Interviewer: The target is a DUF5678 domain-containing protein from unclassified Candidatus Altiarchaeales, possibly just one domain of it.

Target sequence: MESYLNIHEGALKDFREDVKYFIDHKDELTEKYPNNWVGIYHHRVVGVNKDLNTLIGDLAKHGISPGKAVVEYLSTKETIMIL

Starting binder: DSKVKIEYIDVEGEEYEVIIEKRKERNKKYDLDYDIIRVSALDKKGKIVESFTGVVFYDKDGTEEALEKLEELEKEAIKEMIERLKEKKKKKKQ

Predicted complex (target, then binder):
Amino acid sequence: MESYLNIHEGALKDFREDVKYFIDHKDELTEKYPNNWVGIYHHRVVGVNKDLNTLIGDLAKHGISPGKAVVEYLSTKETIMIL
Amino acid sequence: DSKVKIEYIDVEGEEYEVIIEKRKERNKKYDLDYDIIRVSALDKKGKIVESFTGVVFYDKDGTEEALEKLEELEKEAIKEMIERLKEKKKKKKQ
């Protein structure tokens, strides 16, 4: 019964809320995990790694589809280049 | 495949150039396509003063959903940059 109640909210809404979580905690997370990728799911840090591919694997091991998590980079240096 | 878009924003009388970069990638181990998005704000001197880097994964059934998430990341990144630039100006005045 309870699982069906959450389907009503929609995947995009959950994603949007996790983006806000990241934004609200970005400075704290960057200081704690400088130059790492972070995964956010349901308002929690669920993975941190310097390598994106390793982080994808970590999410999968914890039963979290990478497509449902917010994955962002915690940069201490401002650069233009995309990887 | 890499795409670049440039937008301009005004924050309390100062204009910033916002560079939005998107690149499609693939993780071979998990057979997972994704986009990396980077949004950077540049001041008048061309210095990057804010940046955001995120990833949106594509699944078999969710191309449209992934595109919506990508648009959401871009919009929220720009919104956050505006807020952070406002905060920096407030701290300097104190």

Designer: Every structure and every verdict on binding here comes from computation, not measurement.

Interviewer: What do Y30F, in a binder loop, and A77T, in its helix, do?

Designer: They leave predicted binding about the same. F30 lies against the target's I56 and G57 just as tyrosine does, suggesting the hydroxyl is dispensable. Position 77 makes no lasting contact either way. The starting design remains the parent.

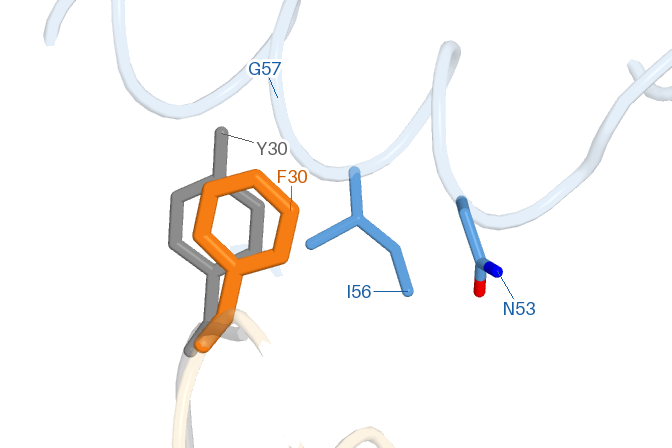
Y30F near target N53, I56 and G57, with the old side chain gray, the new one orange and target residues blue. These views use one predicted model apiece and draw its polar contacts as dashes; the text goes by what most predictions agree on, which may be fewer bonds.

Interviewer: And Y30I with the helix changes E76Q and R84Q?

Designer: The predicted effect is neutral, so the parent stays. I30 only grazes the target's I56, A60 and P66. Q76 keeps target V19 and adds I23, while Q84 gives up a salt bridge to target D27. Gains and losses may cancel.

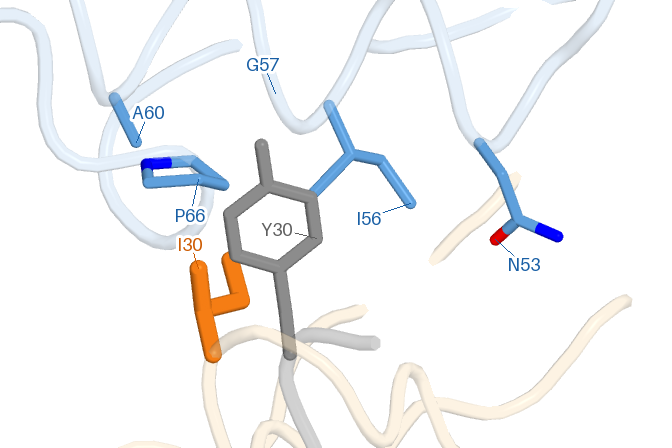
Y30I with target N53, I56, G57, A60 and P66.

Interviewer: What about N27R, Y30L and I48N?

Designer: This variant is predicted to bind far more weakly, and its pose shifts. On the second strand, R27 keeps the hydrogen bond to target N53 but leaves I56, as does L30. Polar N48 loses the isoleucine's loop contacts with target E78, T79 and I80. Lost packing is a plausible cause, though no change is isolated.

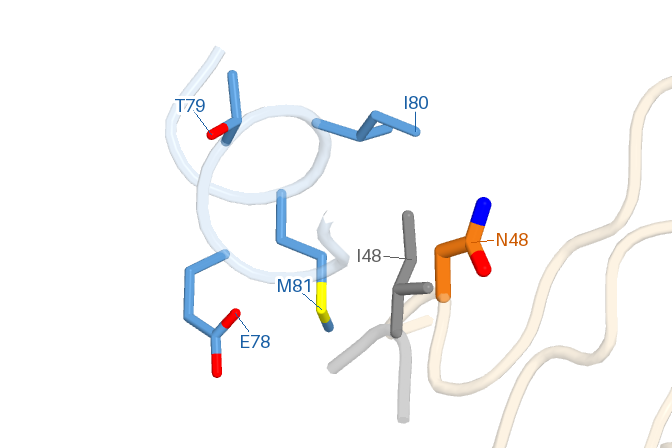
I48N beside target E78, T79, I80 and M81.

Interviewer: How does E50F, on the fourth strand, fare?

Designer: It is predicted to strengthen binding, and the variant becomes the parent. The glutamate just brushes target E78, and the phenylalanine just brushes K26. Removing a negative charge near E78 may help, as may a new salt bridge between binder E80 and target K26.

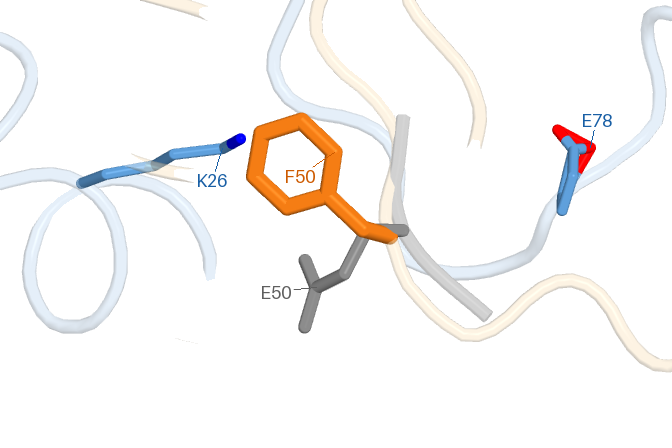
E50F with target K26 and E78.

Interviewer: What happens with E80Q in the helix?

Designer: Affinity is expected to drop sharply. Glutamine still rests against target I23 but loses the salt bridge to K26. Since the side chains are similar in size, the missing charge is the likely reason.

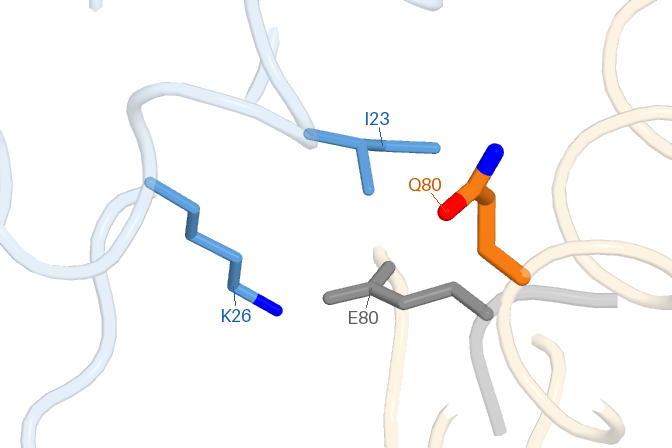
E80Q with target I23 and K26.

Interviewer: And V4I, Y34F and L73Y together?

Designer: Predicted binding holds level, and the parent is kept. I4 stays clear of the target, while F34, on the third strand, adds target I56 to its L52 contact. In the helix, Y73 trades target F15 and V19 for a hydrogen bond to target E72. The salt bridge to K26 also disappears, so its loss can apparently be offset.

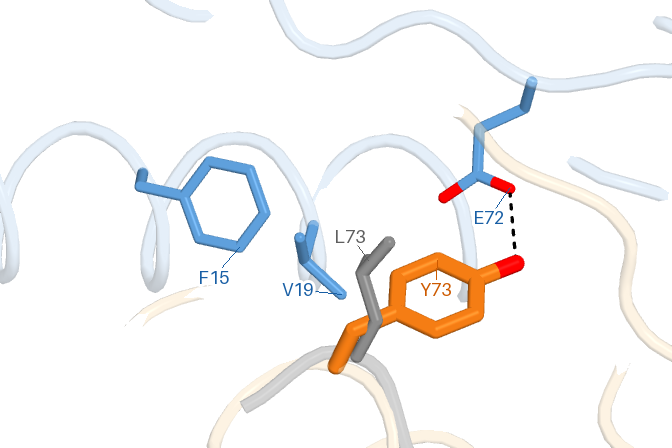
L73Y with target F15, V19 and E72.

Interviewer: What does R84W do?

Designer: The predicted effect is strongly negative. Arginine pairs with target D27, whereas tryptophan cannot form that salt bridge and settles against target K77 instead. A bulky aromatic seems a poor substitute for the charge.

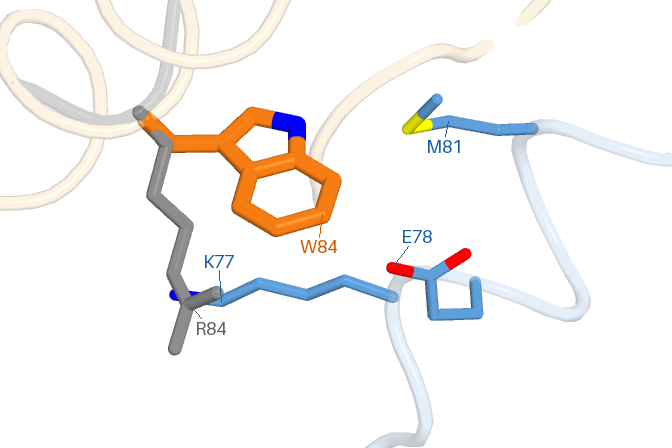
R84W with target K77, E78 and M81, the old binder overlaid on the new pose.

Interviewer: How about V55Q and F57M, both on the fourth strand?

Designer: They are predicted to weaken binding greatly, and the pose moves. Binder V55 touches target W37 and V71 and pairs backbone to backbone with V71. Glutamine keeps W37 but loses that pairing, bonding to target E72 instead. M57 retains the phenylalanine's partners, so I suspect the disrupted strand pairing, although either change could contribute.

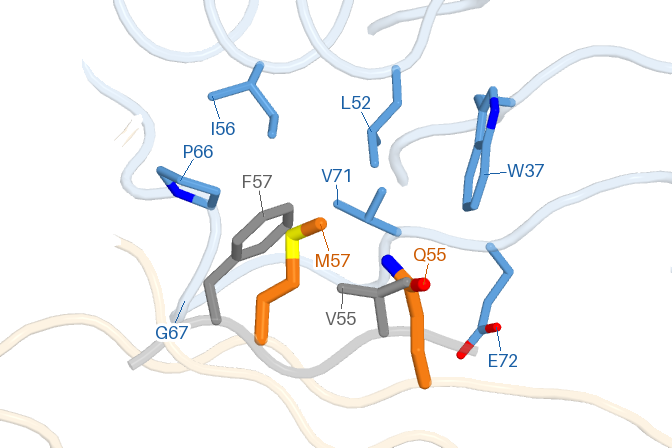
V55Q and F57M with target W37, L52, I56, P66, G67, V71 and E72.

Interviewer: And R84Y?

Designer: It is expected to reduce affinity, though less than tryptophan does. Tyrosine gives up the bridge to target D27 and finds no stable partner. Binder S51 also loses its backbone hydrogen bond to target K26.

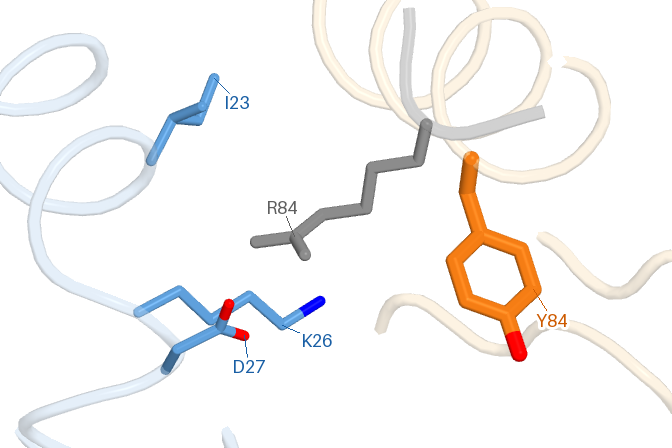
R84Y near target I23, K26 and D27.

Interviewer: What comes of L32Y, on the third strand, with L73F and R84K?

Designer: The predicted effect is severely negative, and no reliable pose emerges. In the parent, L32 meets target I56 and P66, L73 meets F15 and V19, and R84 pairs with D27. Larger rings might crowd those surfaces, but I cannot assign a cause without a trustworthy structure.

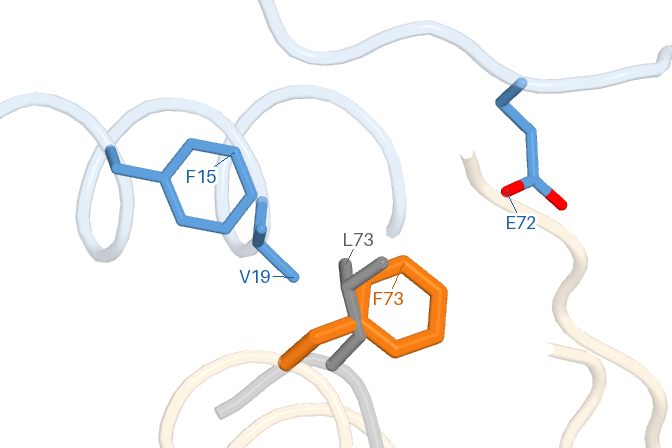
L73F with target F15, V19 and E72.

Interviewer: What about D43N, in a loop, with E80D?

Designer: Expected affinity is essentially unchanged, so neither is adopted. Position 43 has no persistent target contact. D80 keeps both target I23 and the salt bridge to K26, suggesting that charge matters more than length here.

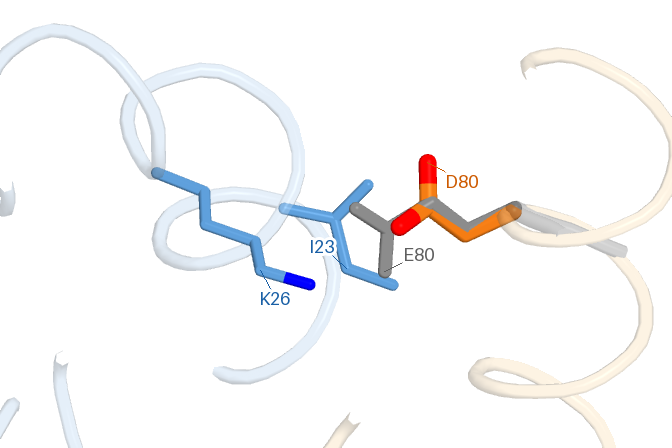
E80D with target I23 and K26.

Interviewer: And R38E and L42H, on the third strand, plus L73V?

Designer: The combination is predicted to diminish binding, with a different pose. Positions 38 and 42 lack steady contacts before and after. The smaller V73 keeps target F15 but exchanges V19 for L12 and R16. That could be a cause or a consequence of the rearrangement.

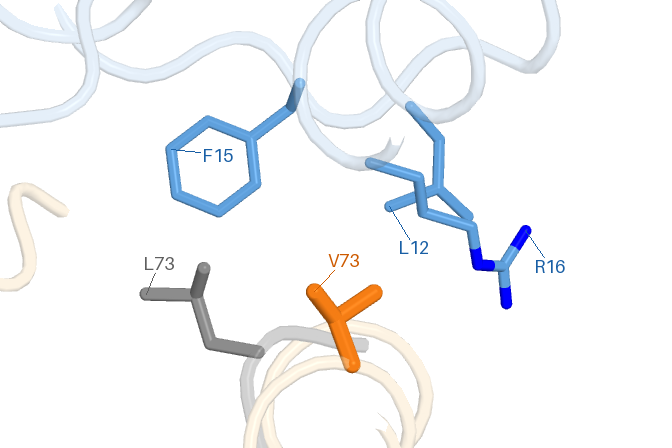
L73V with target L12, F15 and R16, the old binder overlaid on the new pose.

Interviewer: How do N27F, S40W and F52Y perform?

Designer: The variant is predicted to bind much more weakly. F27 still touches target N53 and I56 but cannot keep the hydrogen bond to N53. On the third strand, W40 engages target T79, I80 and M81, where serine hardly reaches I80. On the fourth, Y52 adds a hydrogen bond to target E72. Binder Y30 loses target I56 and F57 loses L52, but the contacts do not clearly explain so large a drop.

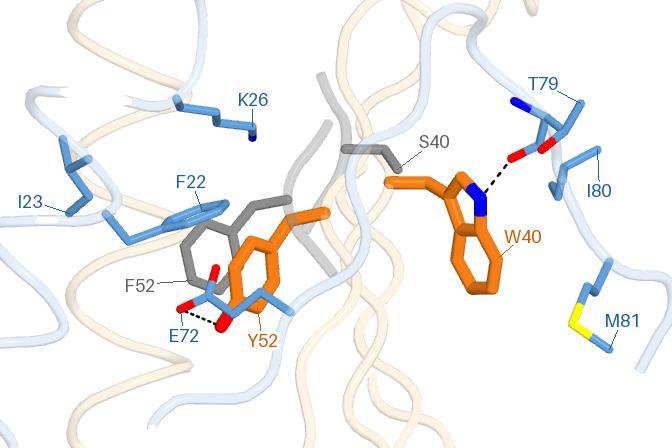
S40W and F52Y with target F22, I23, K26, E72, T79, I80 and M81.

Interviewer: What about V18L, G54S and E80D?

Designer: Together they are expected to enhance affinity, and all carry forward into the new parent. On the fourth strand, glycine only skims the target, whereas S54 hydrogen bonds to the V71 backbone and to target E72. L18 makes no lasting contact, and D80 preserves the glutamate's partners. Serine is the likeliest contributor, but it is not tested alone.

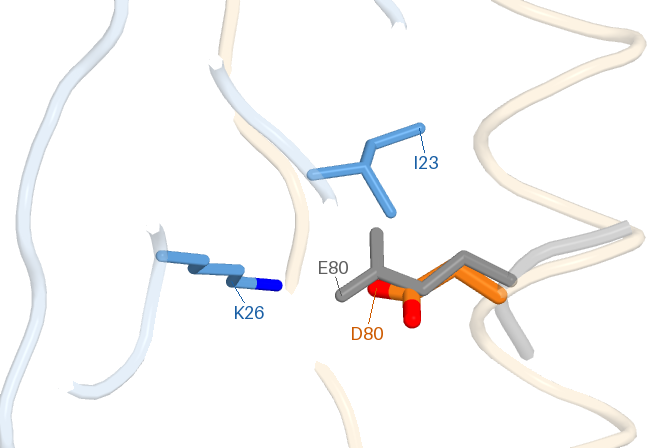
E80D in this variant, with target I23 and K26.

Interviewer: And F57M by itself?

Designer: It is predicted to weaken binding. Methionine keeps target I56 and P66 and picks up G67, but loses V71. Binder L32 also comes away from P66. A rigid ring may fill this hydrophobic patch better than a flexible chain.

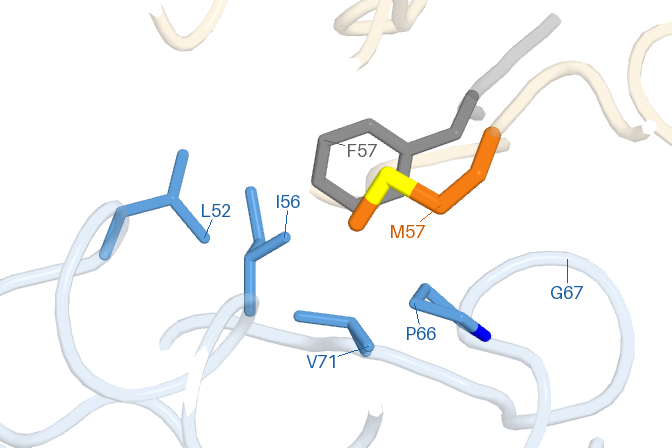
F57M with target L52, I56, P66, G67 and V71.

Interviewer: What does K69F do in the helix?

Designer: The predicted effect is negative. Lysine lies along target F15 and hydrogen bonds to the backbone of G67. Phenylalanine touches A11, L12 and F15 but cannot make that bond, and the added packing apparently does not compensate.

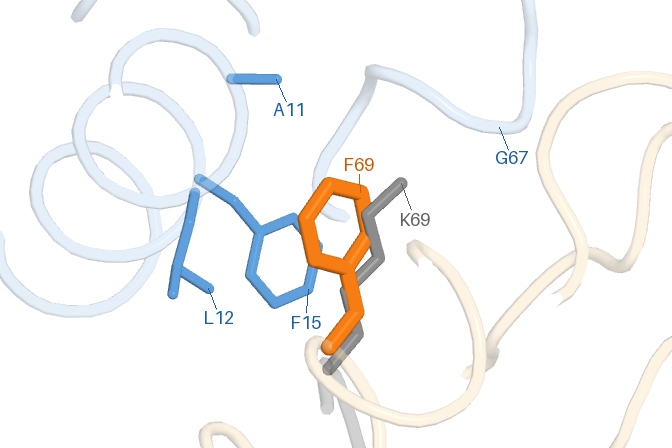
K69F with target A11, L12, F15 and G67.

Interviewer: How about D43L with the binder helix change E72I?

Designer: The pair is predicted to boost binding and gives the new parent. I72 sacrifices a salt bridge to target R16 but stays against that residue and adds F15. Binder K69 also gains target L12, and V55 gains L52. Better hydrophobic coverage may explain it, though L43, despite having no steady contact, could contribute.

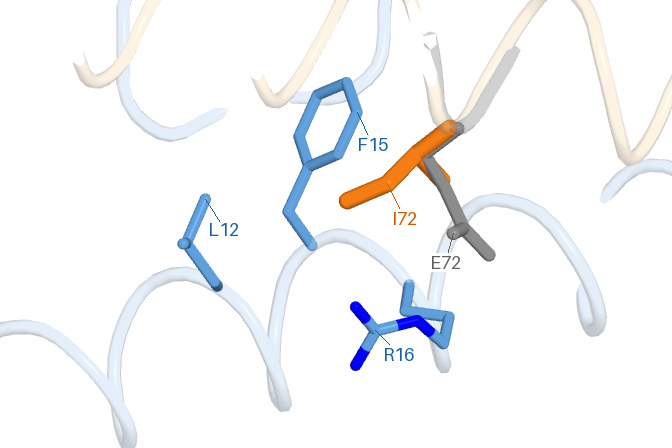
E72I with target L12, F15 and R16.

Interviewer: And K47N, in a loop, with K92A near the helix's end?

Designer: They are expected to reduce affinity drastically, leaving no dependable pose. Neither lysine holds a target contact in the parent, so contacts do not explain this. An effect on overall charge or folding is possible.

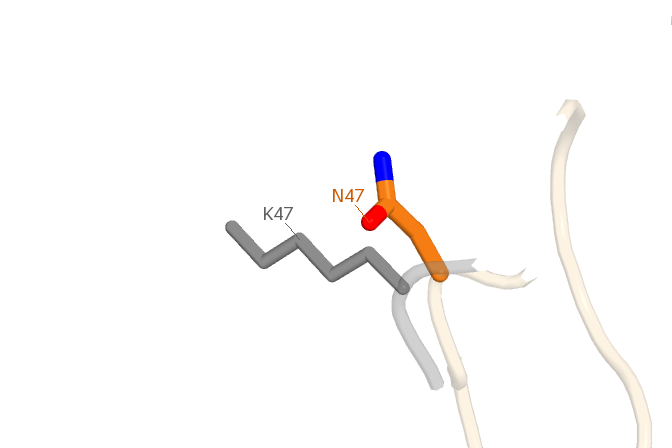
K47N overlaid on the parent's pose, with no target residue close enough to draw.

Interviewer: Which design is best overall?

Designer: The one carrying V18L, D43L, E50F, G54S, E72I and E80D. It is predicted to bind far more tightly than the start, with a confidently modelled interface.

Its sequence: DSKVKIEYIDVEGEEYELIIEKRKERNKKYDLDYDIIRVSALLKKGKIVFSFTSVVFYDKDGTEEALEKLEILEKEAIKDMIERLKEKKKKKKQ

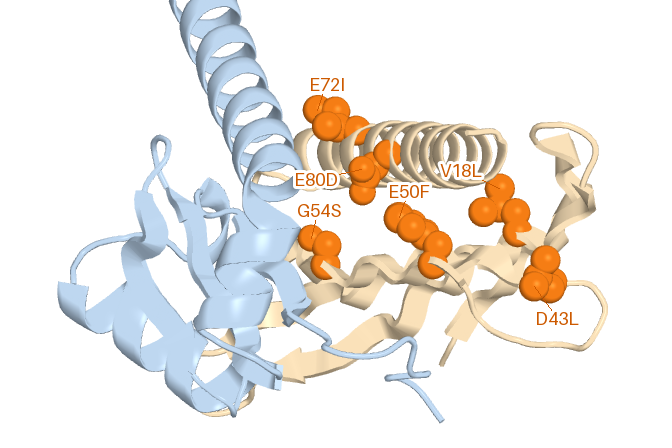
The final complex, with the target pale blue, the binder pale orange and side chains that differ from the start as orange spheres.

Interviewer: So what does this target want from a binder?

Designer: The predictions favor a strand that pairs with the target's own, through binder T53 with target Y73 and binder V55 with target V71. Between them, a small hydrogen-bonding serine fits at 54. Hydrophobic binder residues Y30, L32, Y34 and F57 cover the target's L52, I56 and P66, with phenylalanine preferred over methionine at 57. Binder N27 bonds to target N53, and I48 rests on the target's E78 and I80.

On the binder helix, the predictions favor aliphatic residues at 72 and 73 against target F15, R16 and V19, and lysine at 69 to reach the G67 backbone. They also favor complementary charges: an acid at 80 for target K26 and arginine at 84 for target D27.

They argue against glutamate at 50, neutralizing 80, aromatics at 69 or 84, and disturbing the strand pairing. Extra contacts alone do not guarantee a predicted gain, and residues outside the interface are not automatically safe to change.